The starting design is an 89-residue minibinder that lays its β-sheet against a bacterial oxidoreductase, whose sequence here may cover just one domain.

Target sequence: MRKNIPEPMSPNPFCIQRVQKETHDTFTIDLKPVNGTGDVSFAAGQLNMLYVFGVGEAPISLSGDPINPHLYKHTVREVGIVTKAMRKLKQGEVLGVRGPFGSHWPVERRQ

Starting design: DVEKEVLKLAEEVFKKYFNGPLDLKRIVIFDNGKHVVVKLNSNGDTEIDAQASKSGDKITDVLFRIRYKNKIKYLWIRFLEDKPYISVF

Predicted structure:
């Protein structure tokens, strides 16, 4: 494996910019790509698969205004092991992102 | 298969960047035919967690979190036209 591999990549790793409690069981998490390449984009109704290292992944709807796509914003209910672990993550930590998937059920990506 | 390939990649990456002893014990968490999440449980000094995407029998990318002696590194390996591209964070 060589270190001279060209780097044009948009990474799946995203760095947590902010974690904000909304209610007793709901929080919002703001994500930017780790290496800062490119804008993120999404359409209303889309979701990302968010991966919490060592725990698992969950499909989470995108929130916020798609017209200003400078980061991914997800408002999350703590309903399971992955989302409860996600709530404990802090600014500067990394999680994996796959998506966004379509504005209706992402059938093409869930086979 | 893909899990075997992830283990092989984990060993190669660990040897290249961390230069320490490695004793992996694999736990597969999730495989939906296109994505594999793998926990690689090792001794108390090392923990490796991976998420891989696949196309057929081939890995298209792997995202690693490697913890070794209280240091954490994140690695993203992408295969574009069978060439690996590695980012370290």

All structures and binding effects below, however plausible, are computed predictions rather than measurements. Target residues are always labelled as such; all others belong to the binder.

On one side of the sheet, V37 and Q51 rest against target Y51, and Q51 hydrogen-bonds to target E57. H35, S53 and D61 gather around target R98. D49, L63, R65 and Y74 surround target F53, while L63, W76 and F89 meet target P13. Each step edits the baseline, meaning the best design so far.

## Step 1: H35→D, V37→W, D49→I and W76→M

Applied to the starting design, these four edits are predicted to disfavor binding and are dropped. The original side chains touch target R98, Y51, F53 and the stretch around P13, respectively, so the edits span much of the interface. The variant cannot be placed reliably on the target, and no single edit can be blamed.

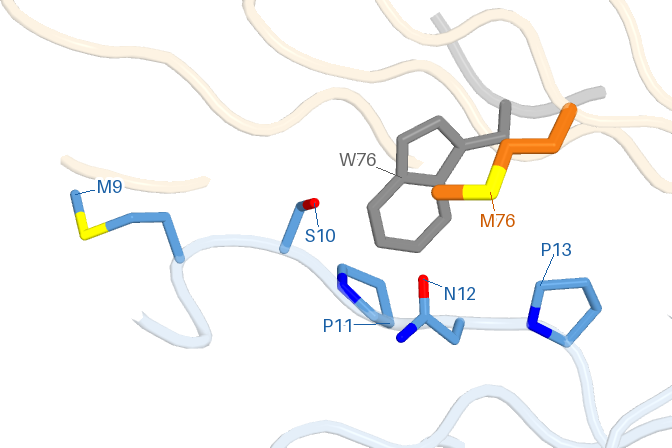
W76→M beside target M9 to P13, with the old side chain gray, the new one orange and target residues blue. Throughout, dashed lines are the polar contacts of just the one model drawn; the description keeps to bonds found in a majority of the models.

## Step 2: V37→F

Modelling V37→F gives greatly improved binding, and the edit joins the baseline. On strand 2, valine touches only target Y51, whereas phenylalanine also reaches target E57. The binder shifts, and D61 gains a hydrogen bond to target S10. The larger aromatic ring probably fills space that valine leaves open, though the new seating may contribute too.

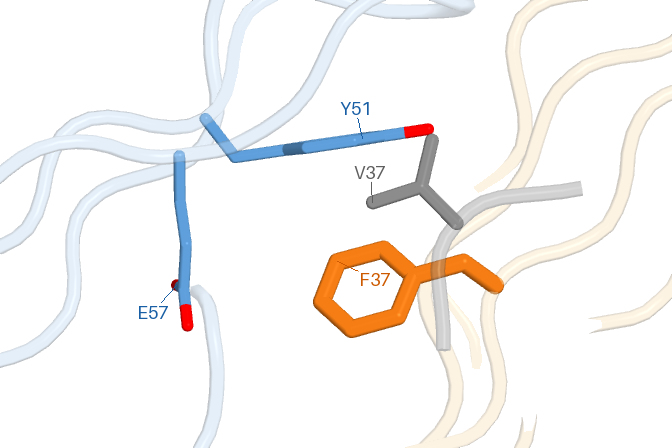
V37→F with target Y51 and E57.

## Step 3: L63→A

For the L63→A variant, predicted affinity falls far below the baseline, so leucine stays. From strand 4, it bridges target P13 and F53. With alanine, no dependable bound arrangement emerges. A lone methyl group is presumably too short to fill the hydrophobic space between those two rings.

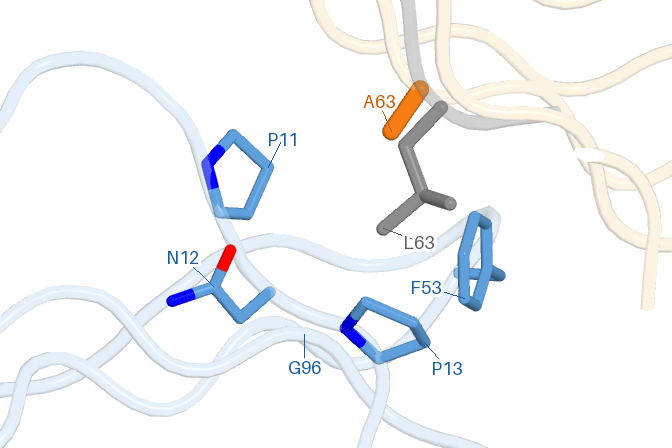
L63→A among target P11, N12, P13, F53 and G96.

## Step 4: F89→I

The F89→I edit compromises predicted affinity and is set aside. In the baseline, this strand 6 phenylalanine lies against target P13, V34 and V94. Isoleucine keeps the first two but misses target V94, suggesting that the patch needs reach as well as hydrophobicity.

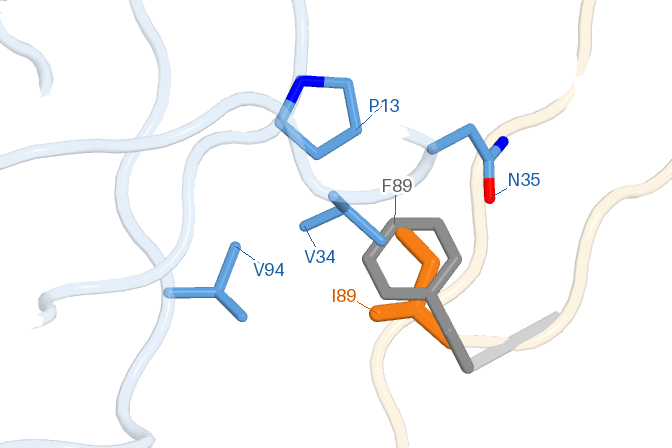
F89→I facing target P13, V34, N35 and V94.

## Step 5: R78→K

Applied to the baseline, R78→K is predicted to favor binding, and it is carried forward with V37→F. Neither side chain makes a lasting contact with the target from this strand 5 position, and both are positively charged. The contacts do not explain the gain.

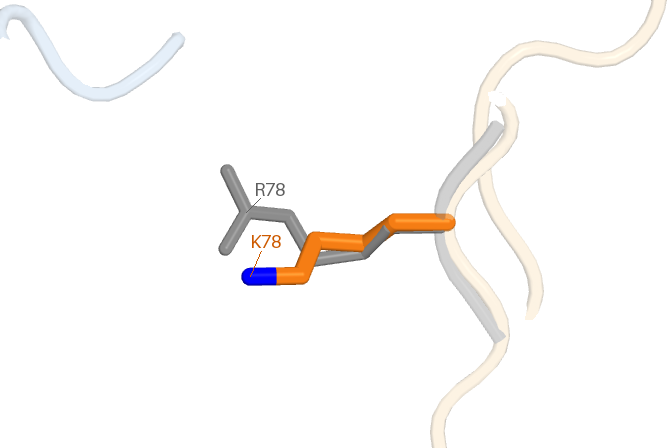
R78→K, with no target residue near enough to draw.

## Step 6: A50→G

The computed result for A50→G is impaired binding, and alanine is retained. Either residue hydrogen-bonds to target Y51 through its backbone, and the variant even adds packing between D61 and target S10. The cost may lie instead in glycine's flexibility, which could loosen strand 3 where it meets the target.

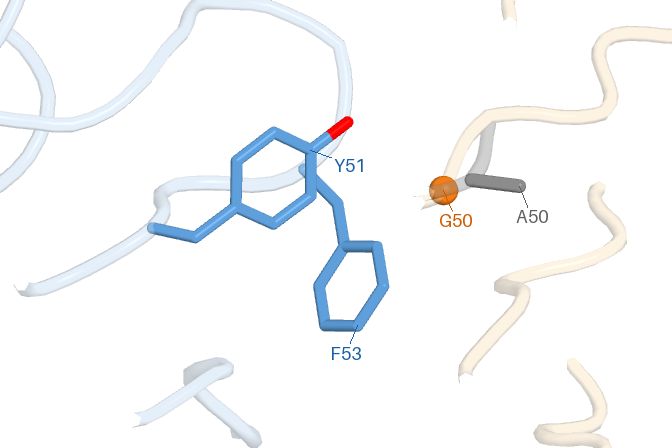
A50→G near target Y51 and F53.

## Step 7: Q51→L

For the Q51→L variant, modelled affinity falls, leaving the baseline as it is. Leucine preserves this strand 3 position's packing against target P11 and Y51, but it cannot make glutamine's hydrogen bond to target E57. Losing that polar link is the likely cost in this setting.

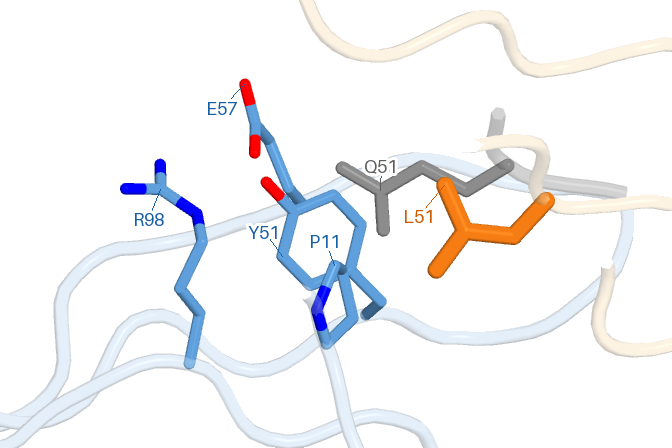
Q51→L with target P11, Y51, E57 and R98.

## Step 8: H35→Q

The H35→Q edit severely compromises predicted affinity and is discarded. The strand 2 histidine leans on target R98 and hydrogen-bonds to the backbone of target M9; glutamine finds no steady partner. F37 and A50 also lose their hold, while F30 comes against target Y51, G54 and V55. The histidine ring appears to help set how the sheet sits.

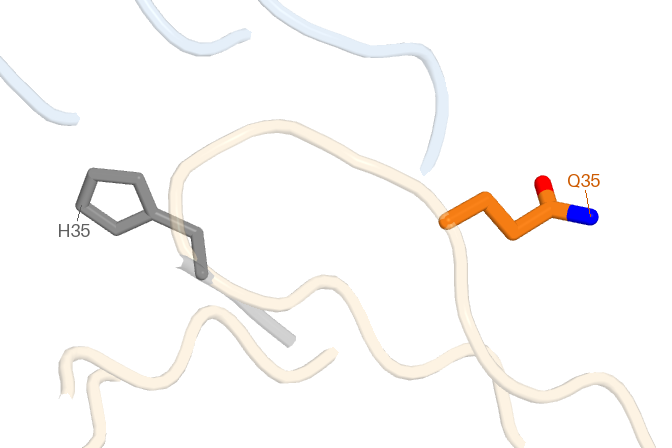
H35→Q, with the old binder overlaid on the new pose and no target residue within drawing range.

## Step 9: Q51→L, S55→K, D61→V and E81→N

Applied together, these edits are predicted to favor binding, and all four enter the baseline. L51 again gives up the hydrogen bond to target E57. On strand 4, V61 trades aspartate's hydrogen bond to target S10 for packing against target S10 and P11. Positions 55 and 81 have no stable target contact before or after.

Since Q51→L alone is a setback in step 7, the gain depends on its companions. V61 and L51 may form a joint nonpolar surface over target P11, but no variant isolates D61→V to confirm its role.

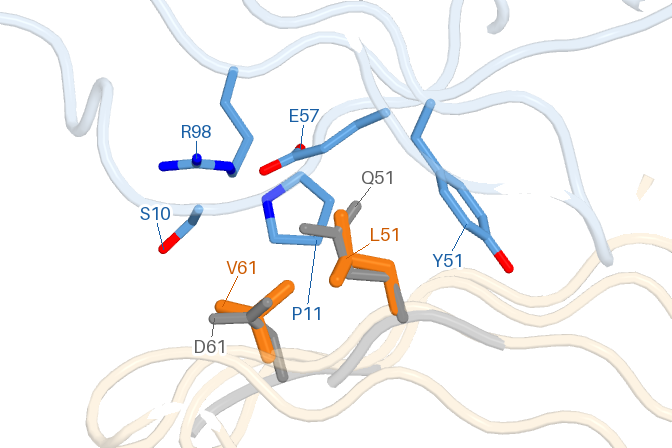
Q51→L and D61→V beside target S10, P11, Y51, E57 and R98.

## Step 10: L63→I

Modelling L63→I gives impaired binding, so the edit is not kept. Isoleucine retains target P11, P13 and F53 and adds target N12, while Y74 gains a hydrogen bond to the backbone of target V94. However, the hydrogen bonds from H35 to target R98 and from W76 to the backbone of target P11 disappear, as does V61's contact with target S10. Branching closer to the backbone may nudge these neighbors out of place.

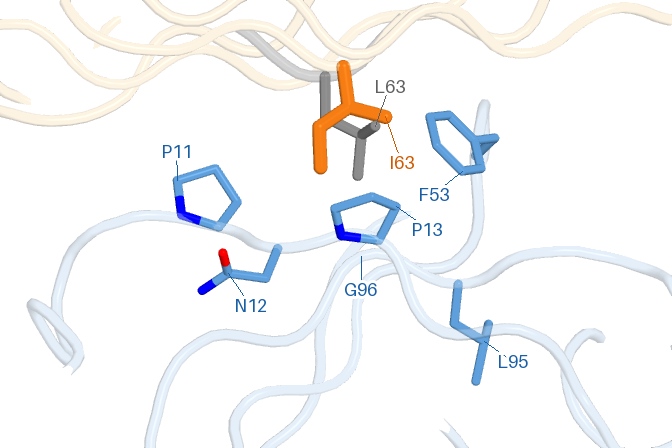
L63→I among target P11, N12, P13, F53, L95 and G96.

## Step 11: K39→R

For the K39→R variant, expected affinity falls relative to the baseline, and lysine remains. It only grazes target G54 from strand 2, whereas arginine lies against that residue and hydrogen-bonds to its backbone. These added contacts leave the decline unexplained.

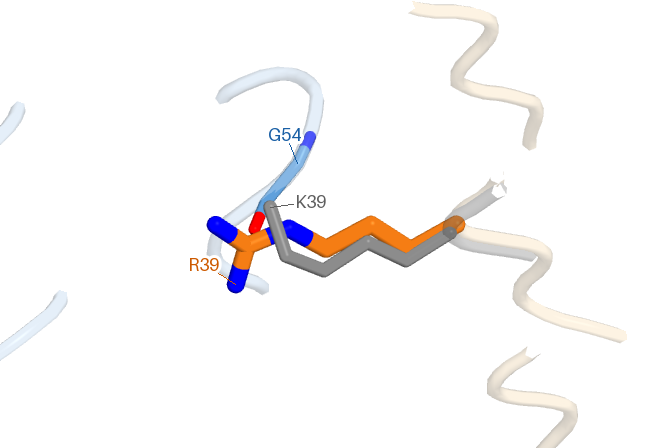
K39→R next to target G54.

## Step 12: L63→P

The L63→P edit sharply reduces computed affinity and is rejected. Proline keeps target F53 but loses leucine's contacts with target P11 and P13. The binder moves: W76 now packs against target P11, L51 leaves it, and A50 loses its backbone hydrogen bond to target Y51. With little reach and no backbone NH, proline probably both underfills the site and distorts strand 4.

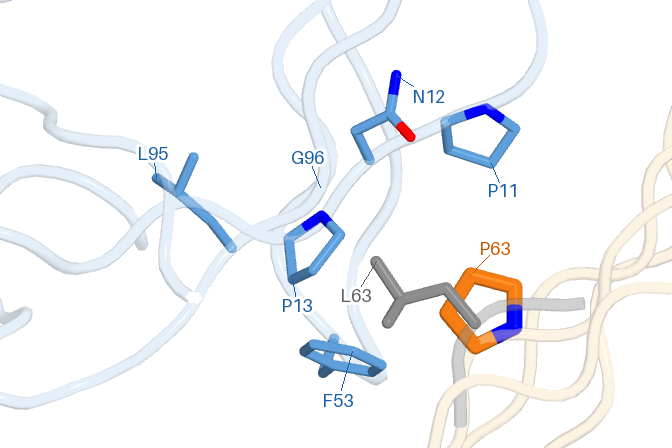
L63→P with target P11, N12, P13, F53, L95 and G96.

## Step 13: K8→S, L9→I, E11→K and F14→H

Applied to the baseline, this set is predicted to disfavor binding and is left out. All four positions lie in helix 1, and none engages the target consistently in either design. Y74 gains a hydrogen bond to the backbone of target V94, which does not account for a loss. An indirect effect on the binder's fold is possible.

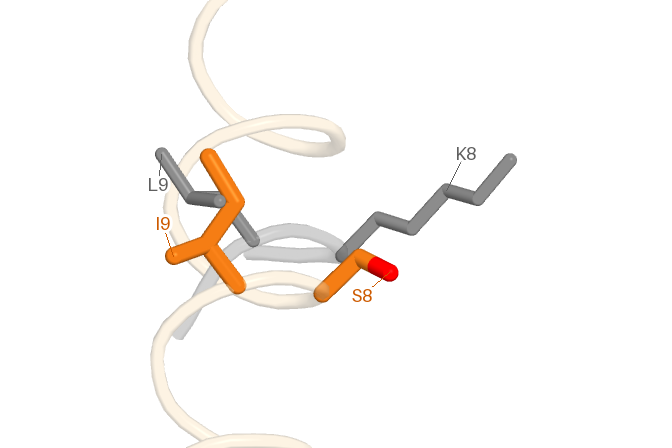
K8→S and L9→I, with no target residue close enough to show.

## Step 14: F37→Q, K39→N, L63→E and F64→M

The prediction for these edits is heavily impaired binding, and none is kept. Position 37 loses target Y51 and E57, position 63 loses target P11, P13 and F53, and the faint contacts at 39 and 64 fade. The binder shifts, parting H35 from target R98 and breaking A50's bond to target Y51. Making two hydrophobic anchors polar is a likely cause, although the four effects cannot be separated.

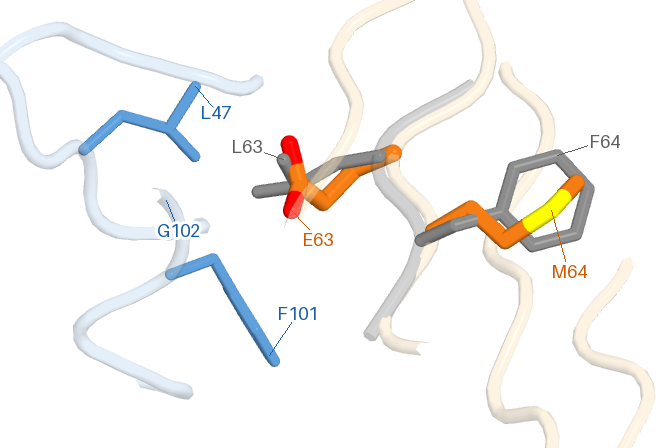
L63→E and F64→M near target L47, F101 and G102, with the old binder overlaid on the new pose.

## Step 15: V61→M, F64→M, R65→L and F89→Y

For this variant, predicted affinity falls steeply, and the baseline stands. The three edited strand 4 positions keep their partners, but Y89 holds only target V34, losing target P13 and V94. The binder settles differently, and H35 and W76 lose their hydrogen bonds to the target. Tyrosine's hydroxyl may suit the nonpolar patch poorly, though any of the edits could contribute.

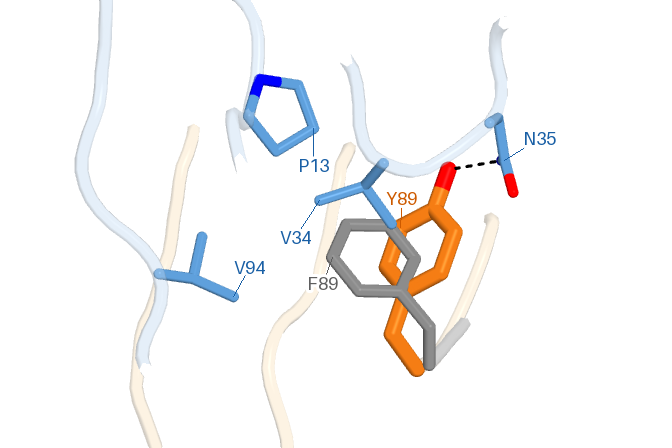
F89→Y facing target P13, V34, N35 and V94.

## Step 16: K39→N

The K39→N edit leaves modelled affinity about level and is not adopted. Lysine brushes target G54, and asparagine brushes target G54 and V55. Neither seems to contribute much, although step 11 shows that the position does not accept every substitution.

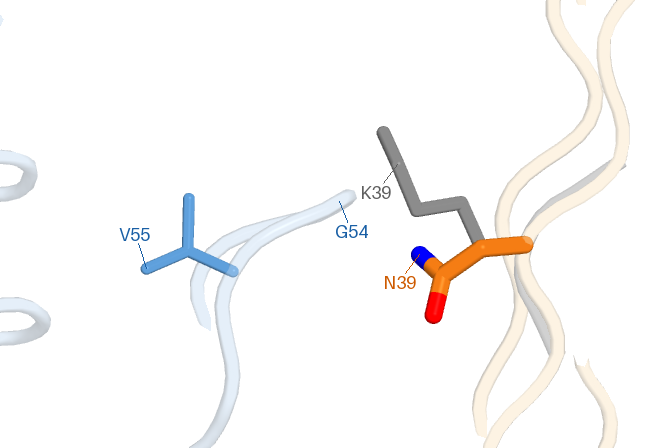
K39→N beside target G54 and V55.

## Step 17: R65→S

Applied to the baseline, R65→S is predicted to disfavor binding strongly, so arginine stays. Both residues touch target F53 from strand 4, so no lost partner explains the drop. Arginine's long chain and flat, charged tip may cover the ring more fully, perhaps with a cation–π attraction that serine cannot offer.

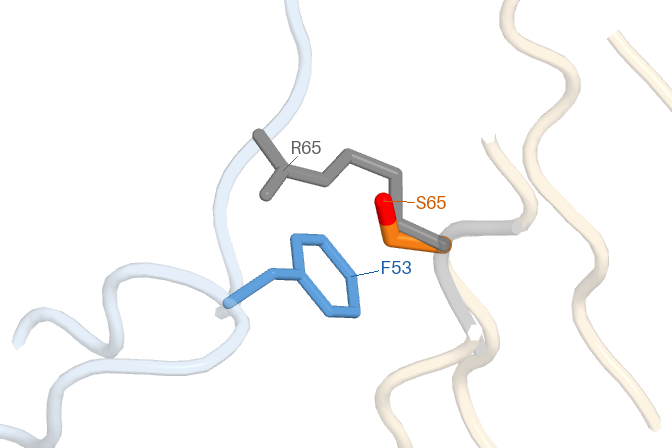
R65→S against target F53.

## Step 18: D49→T

The computed result for D49→T is much weaker binding, and aspartate is retained. Both side chains sit against target F53 and G54 from strand 3, so the contacts offer no clear reason. Aspartate's charge might position nearby side chains such as R65, or threonine's branched shape might fit poorly.

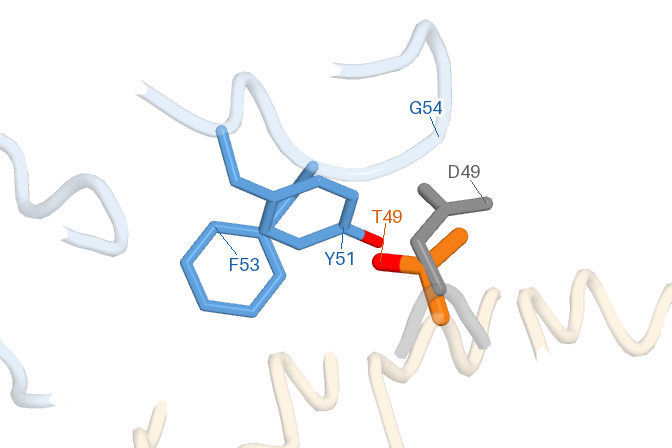
D49→T near target Y51, F53 and G54.

## The final design

The best design is the baseline set in step 9, carrying V37→F, Q51→L, S55→K, D61→V, R78→K and E81→N. It is predicted to bind far better than the start, with a confidently modelled interface.

Final sequence: DVEKEVLKLAEEVFKKYFNGPLDLKRIVIFDNGKHVFVKLNSNGDTEIDALASKKGDKITVVLFRIRYKNKIKYLWIKFLNDKPYISVF

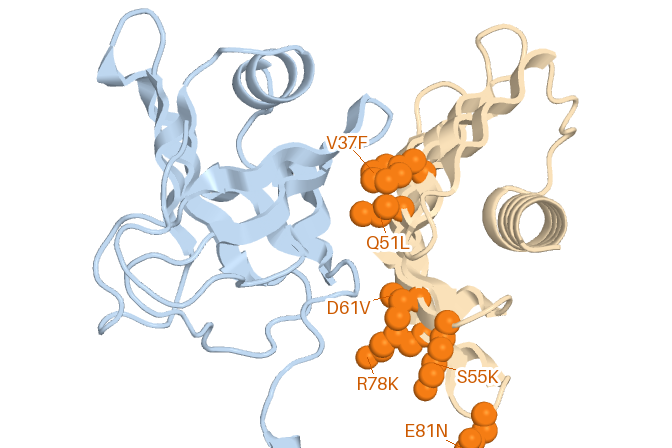
The final complex, with the target pale blue, the binder pale orange and side chains that differ from the start as orange spheres.

The predictions favor a sheet presenting closely fitted hydrophobic side chains: phenylalanine at 37 against target Y51 and E57, leucine at 63 across target P11, P13 and F53, and phenylalanine at 89 over target P13, V34 and V94. Y74 and W76 add aromatic packing, though neither is edited alone. L51 and V61 cover target P11, but are favored only as part of a combined edit.

Around that core, the predictions prefer histidine at 35 beside target R98, aspartate at 49 and arginine at 65 against target F53, and alanine over glycine at 50, where the backbone bonds to target Y51. They argue against shrinking or reshaping L63, shortening F89 or R65, and probably against making the hydrophobic anchors polar. Extra contacts alone are a poor guide, since I63 and R39 both add some and still lower predicted affinity.